A minibinder against a nuclease from Mycobacteriales

The target was a nuclease from Mycobacteriales, with the sequence: MAATAVLAATILGSASTACTASHADPDTATTTATVLRIVDGDTVDVVDDTRARLRLRLLGIDTPETKKPGYSVGCWGPQATEFARENLAGQRVSVVTDPTQDLHDRYGRTLAYLDKPGNWDYSVEAARAGAARAYVYENSPVARAPQIAAAEDEAKQAGRGLWGPPCNGHTESYPVK

The starting design was a 63-residue minibinder: QYPPYDPNSPLYQIYLEMMDILRRPGPTPYDYDRLGKLMDEAEKNPEARAMLDEVERYLRSRR

Predicted structure:
């Protein structure tokens, strides 16, 4: 990890710890799509600027199940969906693929991160809020897995979202009759 | 343009609701969710392809 922040803003006119002024250009990030629909907390539809509508499976996270026929709604599932809706619906995003991962899953969904201007990574922020778990598919961690896992650990320590009451970390869906 | 002009047709009702949402100056997150559900519903009918293409072009042009 690049030594980020020598933040010792000590001396007169020493505001030049510039290599850590990385917040300088969040507003210049290029967006590539508009979020249309929140399917659930880790699956969304976007209208891509150059292609038709895409269904995205959001990399590195898993949210409690809400729409599986014959199964109960997982604890915090509706709240995770609402987190996605509040933060993504109608918003301009960058759809960022991960070269370490397949482009599509077996259902035809595009595997991607969603970034908003200001260095805002949806998978990280959902994990930080306790709206999603960090998730590793078949022992193949995504490139951003360390950041997502760190955000998840923060949510666990703070008891946020699915890590606090009433779920207390238990979000499984069960077959119902 | 081309939806059959039958005010009771389900496809025509979907079209009207989609256009109502698209004409809003600041659609809410709920409005976008509703729009996406309407587009999924319309997609079940192959006759809706051109309508869906129009909606998608509109969404791309807003930003």

All structures and changes in binding described here were computed, not measured.

The mutant carrying Y32Q, D33V and R63D was a poorer predicted binder than the starting design. Binder Tyr32 had rested against target Leu36 and Gly90, binder Asp33 had formed a salt bridge with target Arg85, and binder Arg63 had lain against target Arg92. The mutant could not be placed reliably on the target. Losing the ring or the salt bridge may have mattered, but the effects could not be separated.

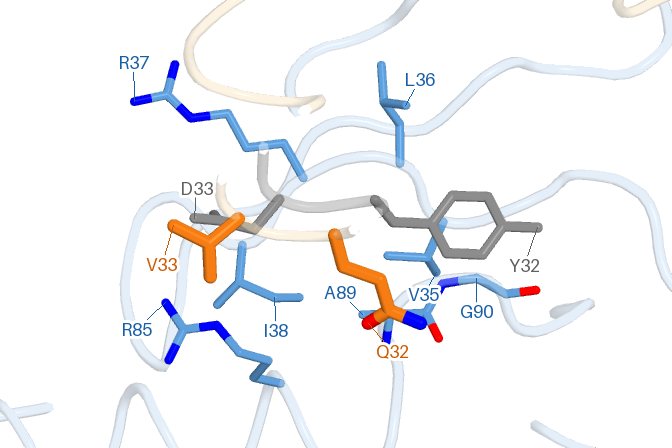
Y32Q and D33V laid onto the earlier pose near target Leu36, Arg85 and Gly90, with old side chains gray, new ones orange and target residues blue. The close-ups each come from a single predicted structure, whose polar contacts are dashed; the text goes by what most predictions agree on, which may be fewer bonds.

With D33E, L35F and M39Y, predicted affinity fell. In the binder's second helix, Leu35 and Met39 had both touched target Leu36, and Met39 had also reached target Arg53. No dependable binding mode emerged. Glutamate preserved the charge at binder position 33, but its extra length or the bulk of the new rings may have spoiled the fit.

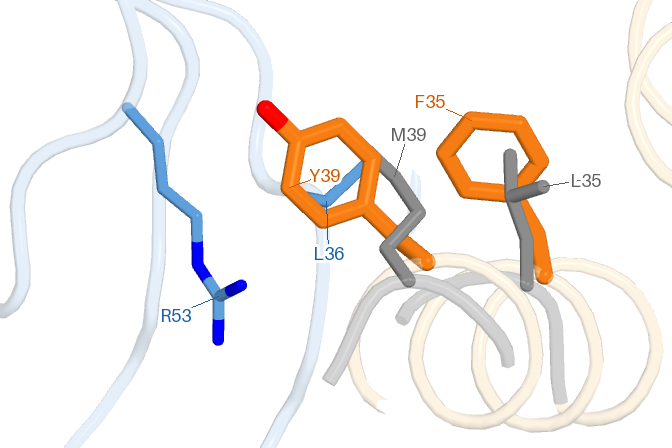
M39Y and L35F beside target Leu36 and Arg53.

The single substitution L59V, in the third helix, was expected to enhance affinity. Binder Leu59 had contacted target Val47, whereas the shorter, branched valine met both Val47 and Thr34. Binder Glu56 gained a salt bridge to target Arg53 as binder Asp40 lost its own, suggesting that the smaller side chain let the helices settle differently. This mutant became the working design.

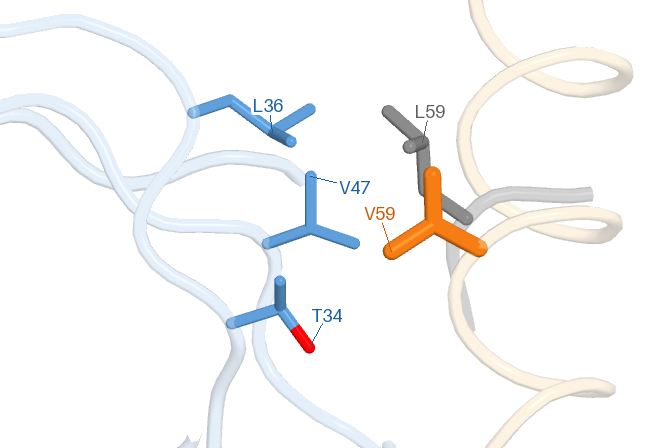
L59V among target Thr34, Leu36 and Val47.

Combining Y32V, E43I and R60W gave a far poorer predicted binder, with no trustworthy pose. Binder Tyr32 had covered target Ala89 and Gly90, and binder Glu43 had paired with target Arg53. Binder Arg60 had lain along target Val47 and Asp49 while hydrogen bonding to the backbone of Arg51. Valine lacks the ring's reach, isoleucine has no charge and tryptophan poorly mimics arginine, so any of them could have contributed.

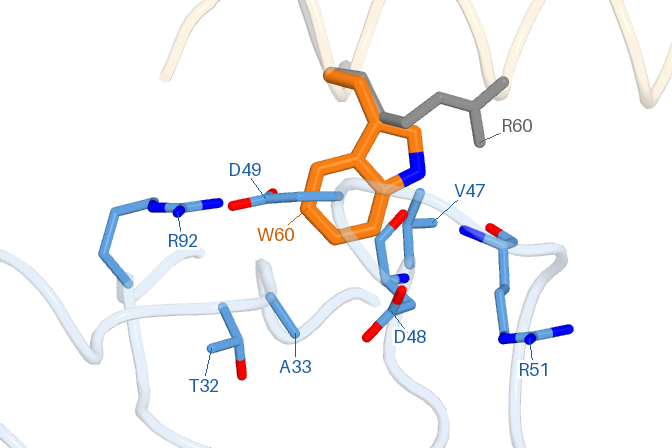
R60W laid onto the earlier pose near target Val47, Asp49 and Arg51.

The mutant with G26S, M39L and D40E ranked higher, and all three substitutions were kept. Binder Leu39 retained methionine's contact with target Leu36 but leaned on Arg37 instead of Arg53. Binder Glu40 only grazed target Arg37, with which aspartate had formed a salt bridge, and loop position 26 had no lasting target contact in either form. These contacts did not readily explain the gain.

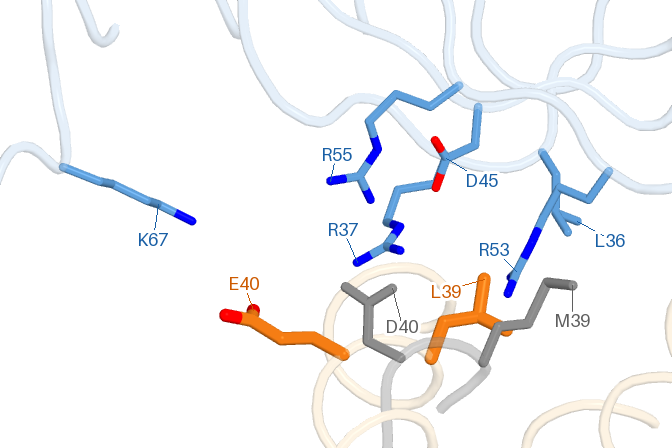
M39L and D40E near target Leu36, Arg37, Arg53 and Arg55.

Predicted affinity rose with K37E, E43D and L52V, which entered the working design together. Binder Glu37 lay against target Arg37, where lysine had made no lasting contact. Binder Asp43 kept the salt bridge to target Arg53, gave up the one to Arg37 and no longer sat near the like-charged Asp45. Binder position 52 still only brushed target Arg53. Meanwhile binder Asp33 gained a salt bridge to target Arg37 and a hydrogen bond to the backbone of Ile38, although binder Leu39 lost touch with target Leu36 and Arg37. A better charge match to this arginine-rich surface was a plausible cause.

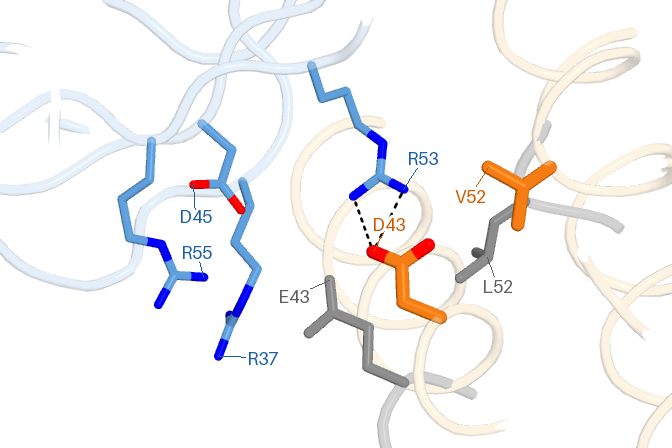
E43D and L52V near target Arg37, Asp45, Arg53 and Arg55.

E47N and S61A, both in the third helix, were predicted to be beneficial and were carried forward. Neither position engaged the target steadily before or after, yet binder Glu56 now contacted target Val47 and binder Val59 reached target Leu36. The effect was presumably indirect, perhaps because alanine favors a helix more than serine does.

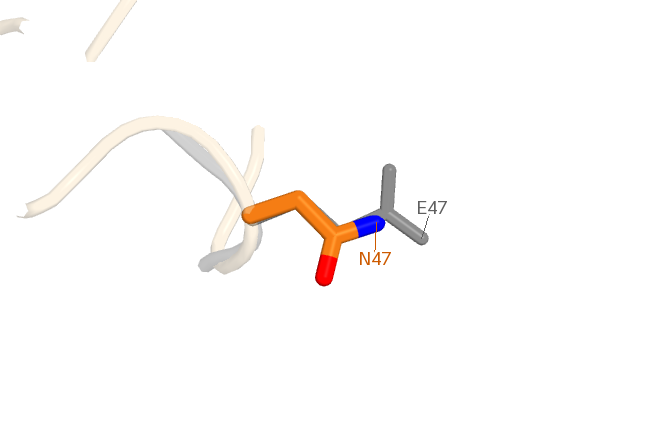
E47N, with no target residue close enough to be drawn.

The mutant bearing L39E, E56S and R63Y ranked far lower and had no reliable pose. Binder Leu39 and Glu56 had both lain against target Arg53, with Glu56 also supplying a salt bridge and touching target Val47. Serine has neither the length nor the charge for that role, though the new charge at binder position 39, or the replacement of binder Arg63 beside target Arg92, may also have hurt.

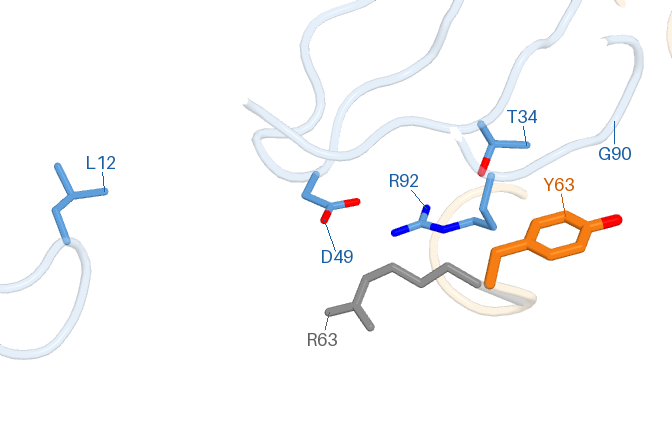
R63Y near target Thr34, Asp49 and Arg92.

L39A alone was expected to reduce affinity. Binder Leu39 had packed against target Arg53, which alanine scarcely reached, and binder Val59 lost target Leu36. A new backbone hydrogen bond between binder Asp33 and target Leu36, and a contact between binder Arg63 and target Asp49, did not compensate. Arginine has a nonpolar stem as well as a charged tip, and leucine probably helped by covering it.

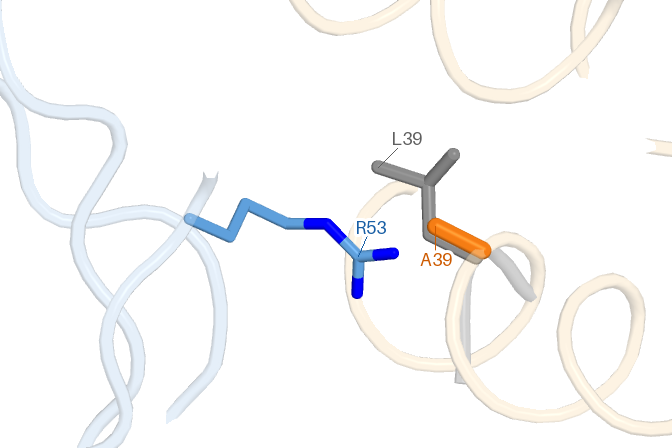
L39A beside target Arg53, with the old binder laid onto the new pose.

D20A was predicted to be neutral and was not adopted. This position in the binder's first helix made no persistent contact with the target as either residue.

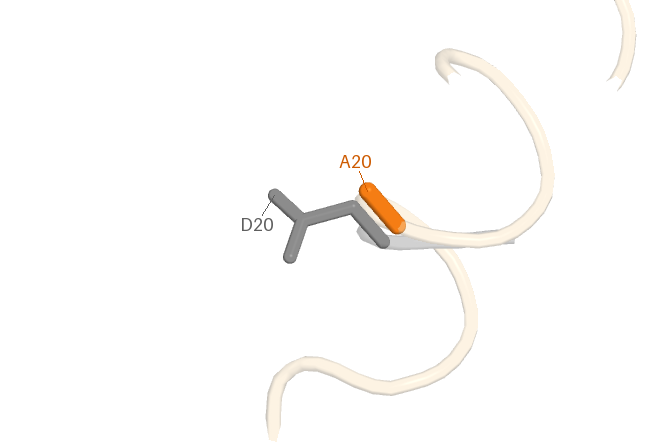
D20A, with no target residue near enough to show.

Together, P3S, R23N and D53Q left predicted affinity about the same. None of these binder positions held onto the target before or after. Binder Arg63 picked up a contact with target Asp49, without evident benefit, and the working design stood.

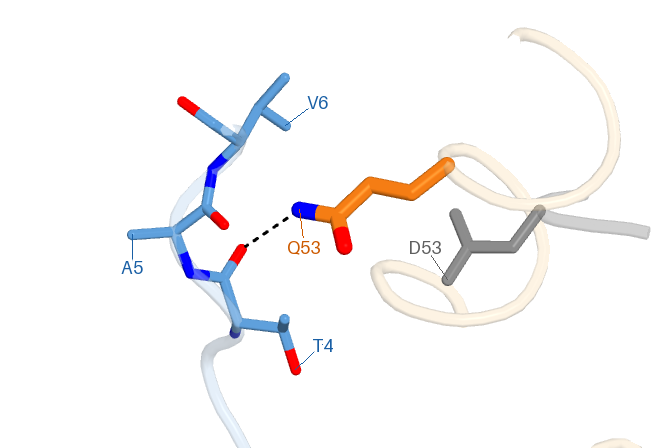
D53Q near target Thr4, Ala5 and Val6.

Predicted affinity fell sharply with E37V, D43I and R63F. Binder Val37 and Ile43 still touched target Arg37 and Arg53, respectively, and binder Phe63 met target Thr34 as well as Arg92. However, isoleucine could not keep the salt bridge to Arg53, binder Asp33 lost its bridge to target Arg37, and binder Val59 lost target Leu36. Nonpolar contact apparently could not replace charge pairing here.

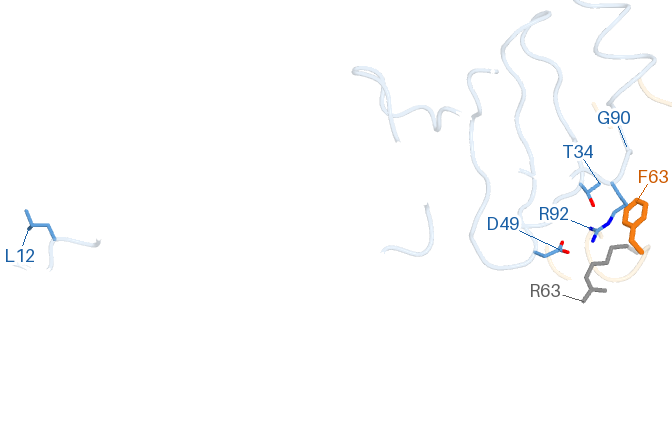
R63F near target Thr34, Asp49 and Arg92.

The A48S mutant ranked about level with the working design and was set aside. Neither alanine nor serine at this third-helix position had a steady partner on the target.

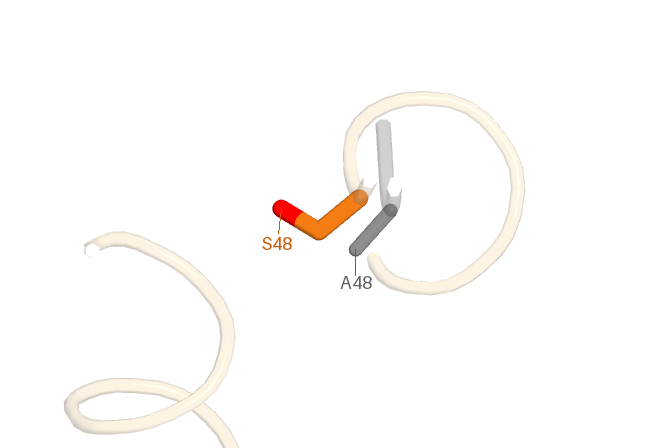
A48S, with no target residue in drawing range.

Y30M, Y32F and E56S were predicted to be strongly deleterious. Binder Met30 kept tyrosine's contact with target Arg85. Binder Phe32 stayed on target Ala89 and Gly90 but lost Leu36, as did binder Leu35. Binder Ser56 barely reached target Val47 and had no salt bridge to Arg53. Both mutants containing E56S thus fared much worse, which suggested a need for glutamate, although neither tested it alone.

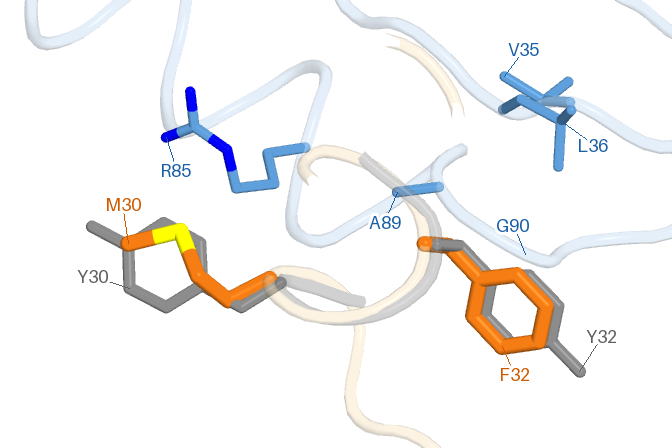
Y32F and Y30M near target Leu36, Arg85, Ala89 and Gly90.

Y2P made no appreciable difference to predicted affinity and was not retained. This loop position at the binder's amino terminus formed no stable target contact with either side chain.

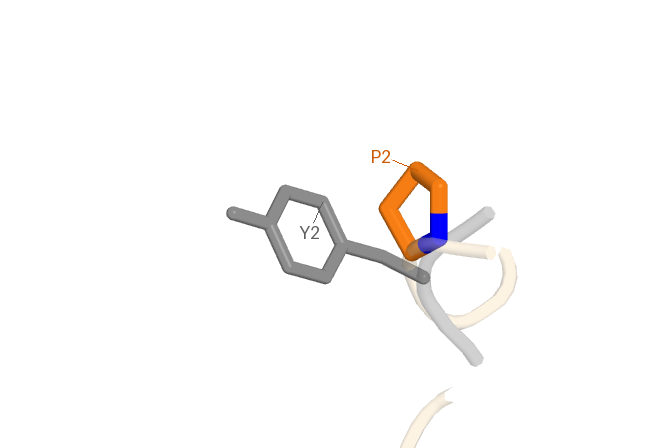
Y2P, shown without any nearby target residue.

The mutant with E17R, L35M and V59L was a much poorer predicted binder. Binder position 17 remained outside the interface, and binder Met35 touched target Leu36 as leucine had. Binder Leu59 kept target Leu36 and Val47 but lost Thr34, while binder Tyr32 lost target Ala89 and binder Asp33 lost its salt bridge to target Arg37. Reversing L59V probably contributed, given that substitution's earlier predicted benefit on its own.

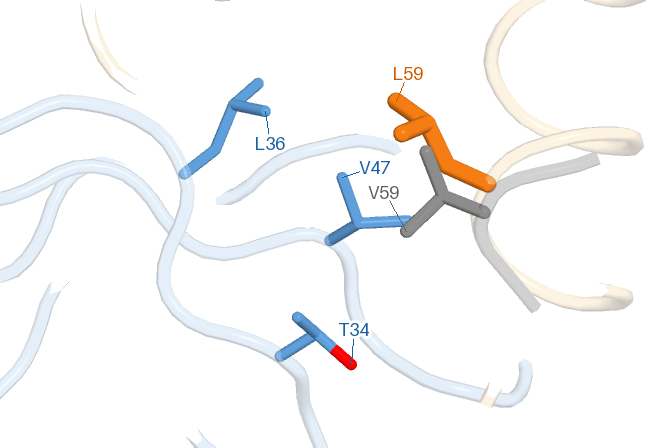
V59L among target Thr34, Leu36 and Val47.

P29M, E40R and E56D were expected to reduce affinity greatly, and the pose became uncertain. Binder Pro29 had rested on target Arg85. In the working design, binder Glu40 formed salt bridges with target Arg37 and Arg55, despite lying near Asp45, so arginine there would face like charges. Aspartate at binder position 56 may also have been too short to engage both target Val47 and Arg53.

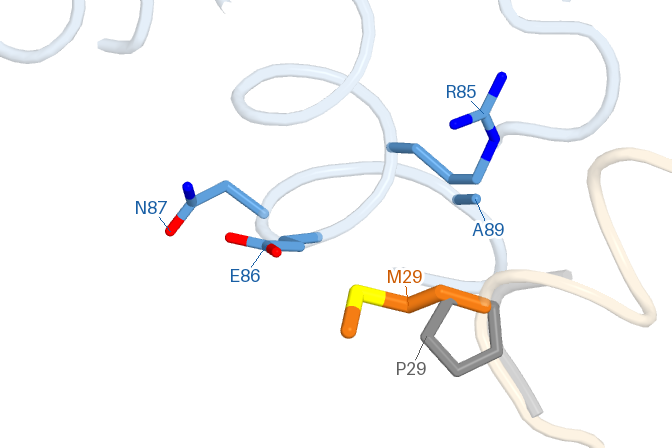
P29M laid onto the earlier pose near target Arg85 and Ala89.

The combination of D33P, E40Y and R63M ranked far lower, with no convincing placement on the target. It removed binder Asp33, which had bridged target Arg37 and Arg85, binder Glu40, which had bridged target Arg37 and Arg55, and binder Arg63 beside target Arg92. The lost acids were a likely cause, and proline may also have distorted the second helix.

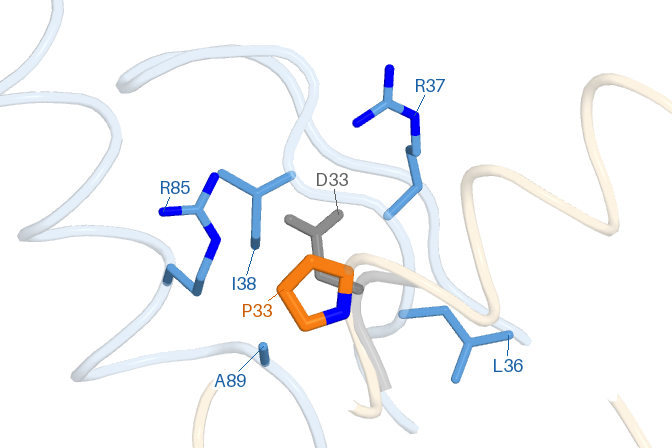
D33P laid onto the earlier pose near target Arg37, Ile38 and Arg85.

The best design overall carried G26S, K37E, M39L, D40E, E43D, E47N, L52V, L59V and S61A. It was a far better predicted binder than the starting design, and its interface was modelled with confidence.

Its sequence was: QYPPYDPNSPLYQIYLEMMDILRRPSPTPYDYDRLGELLEEADKNPNARAMVDEVERYVRARR

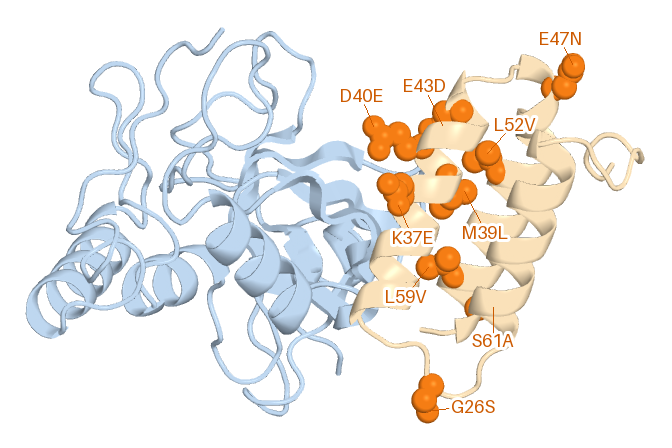
The final complex, with the target pale blue, the binder pale orange and side chains that differ from the start as orange spheres.

The predictions favored a binder that met the target's arginines with acidic side chains: Asp33 for target Arg37 and Arg85, Glu37 beside target Arg37, Glu40 for target Arg37 and Arg55, and Asp43 and Glu56 for target Arg53. They also favored close nonpolar fit, and single substitutions supported a compact valine at binder position 59, against target Thr34, Leu36 and Val47, and leucine over alanine at position 39, against target Arg53.

The remaining support in the model came from binder Pro29 and Tyr30 on target Arg85, binder Tyr32 and Leu35 around target Leu36, and binder Arg60, whose hydrogen bonds reached the backbone of target Asp48 and Arg51. The predictions argued against replacing the interface acids with nonpolar, short polar or basic residues, and against new aromatic bulk at binder positions 35, 39, 60 and 63, although these lessons rested on combined substitutions.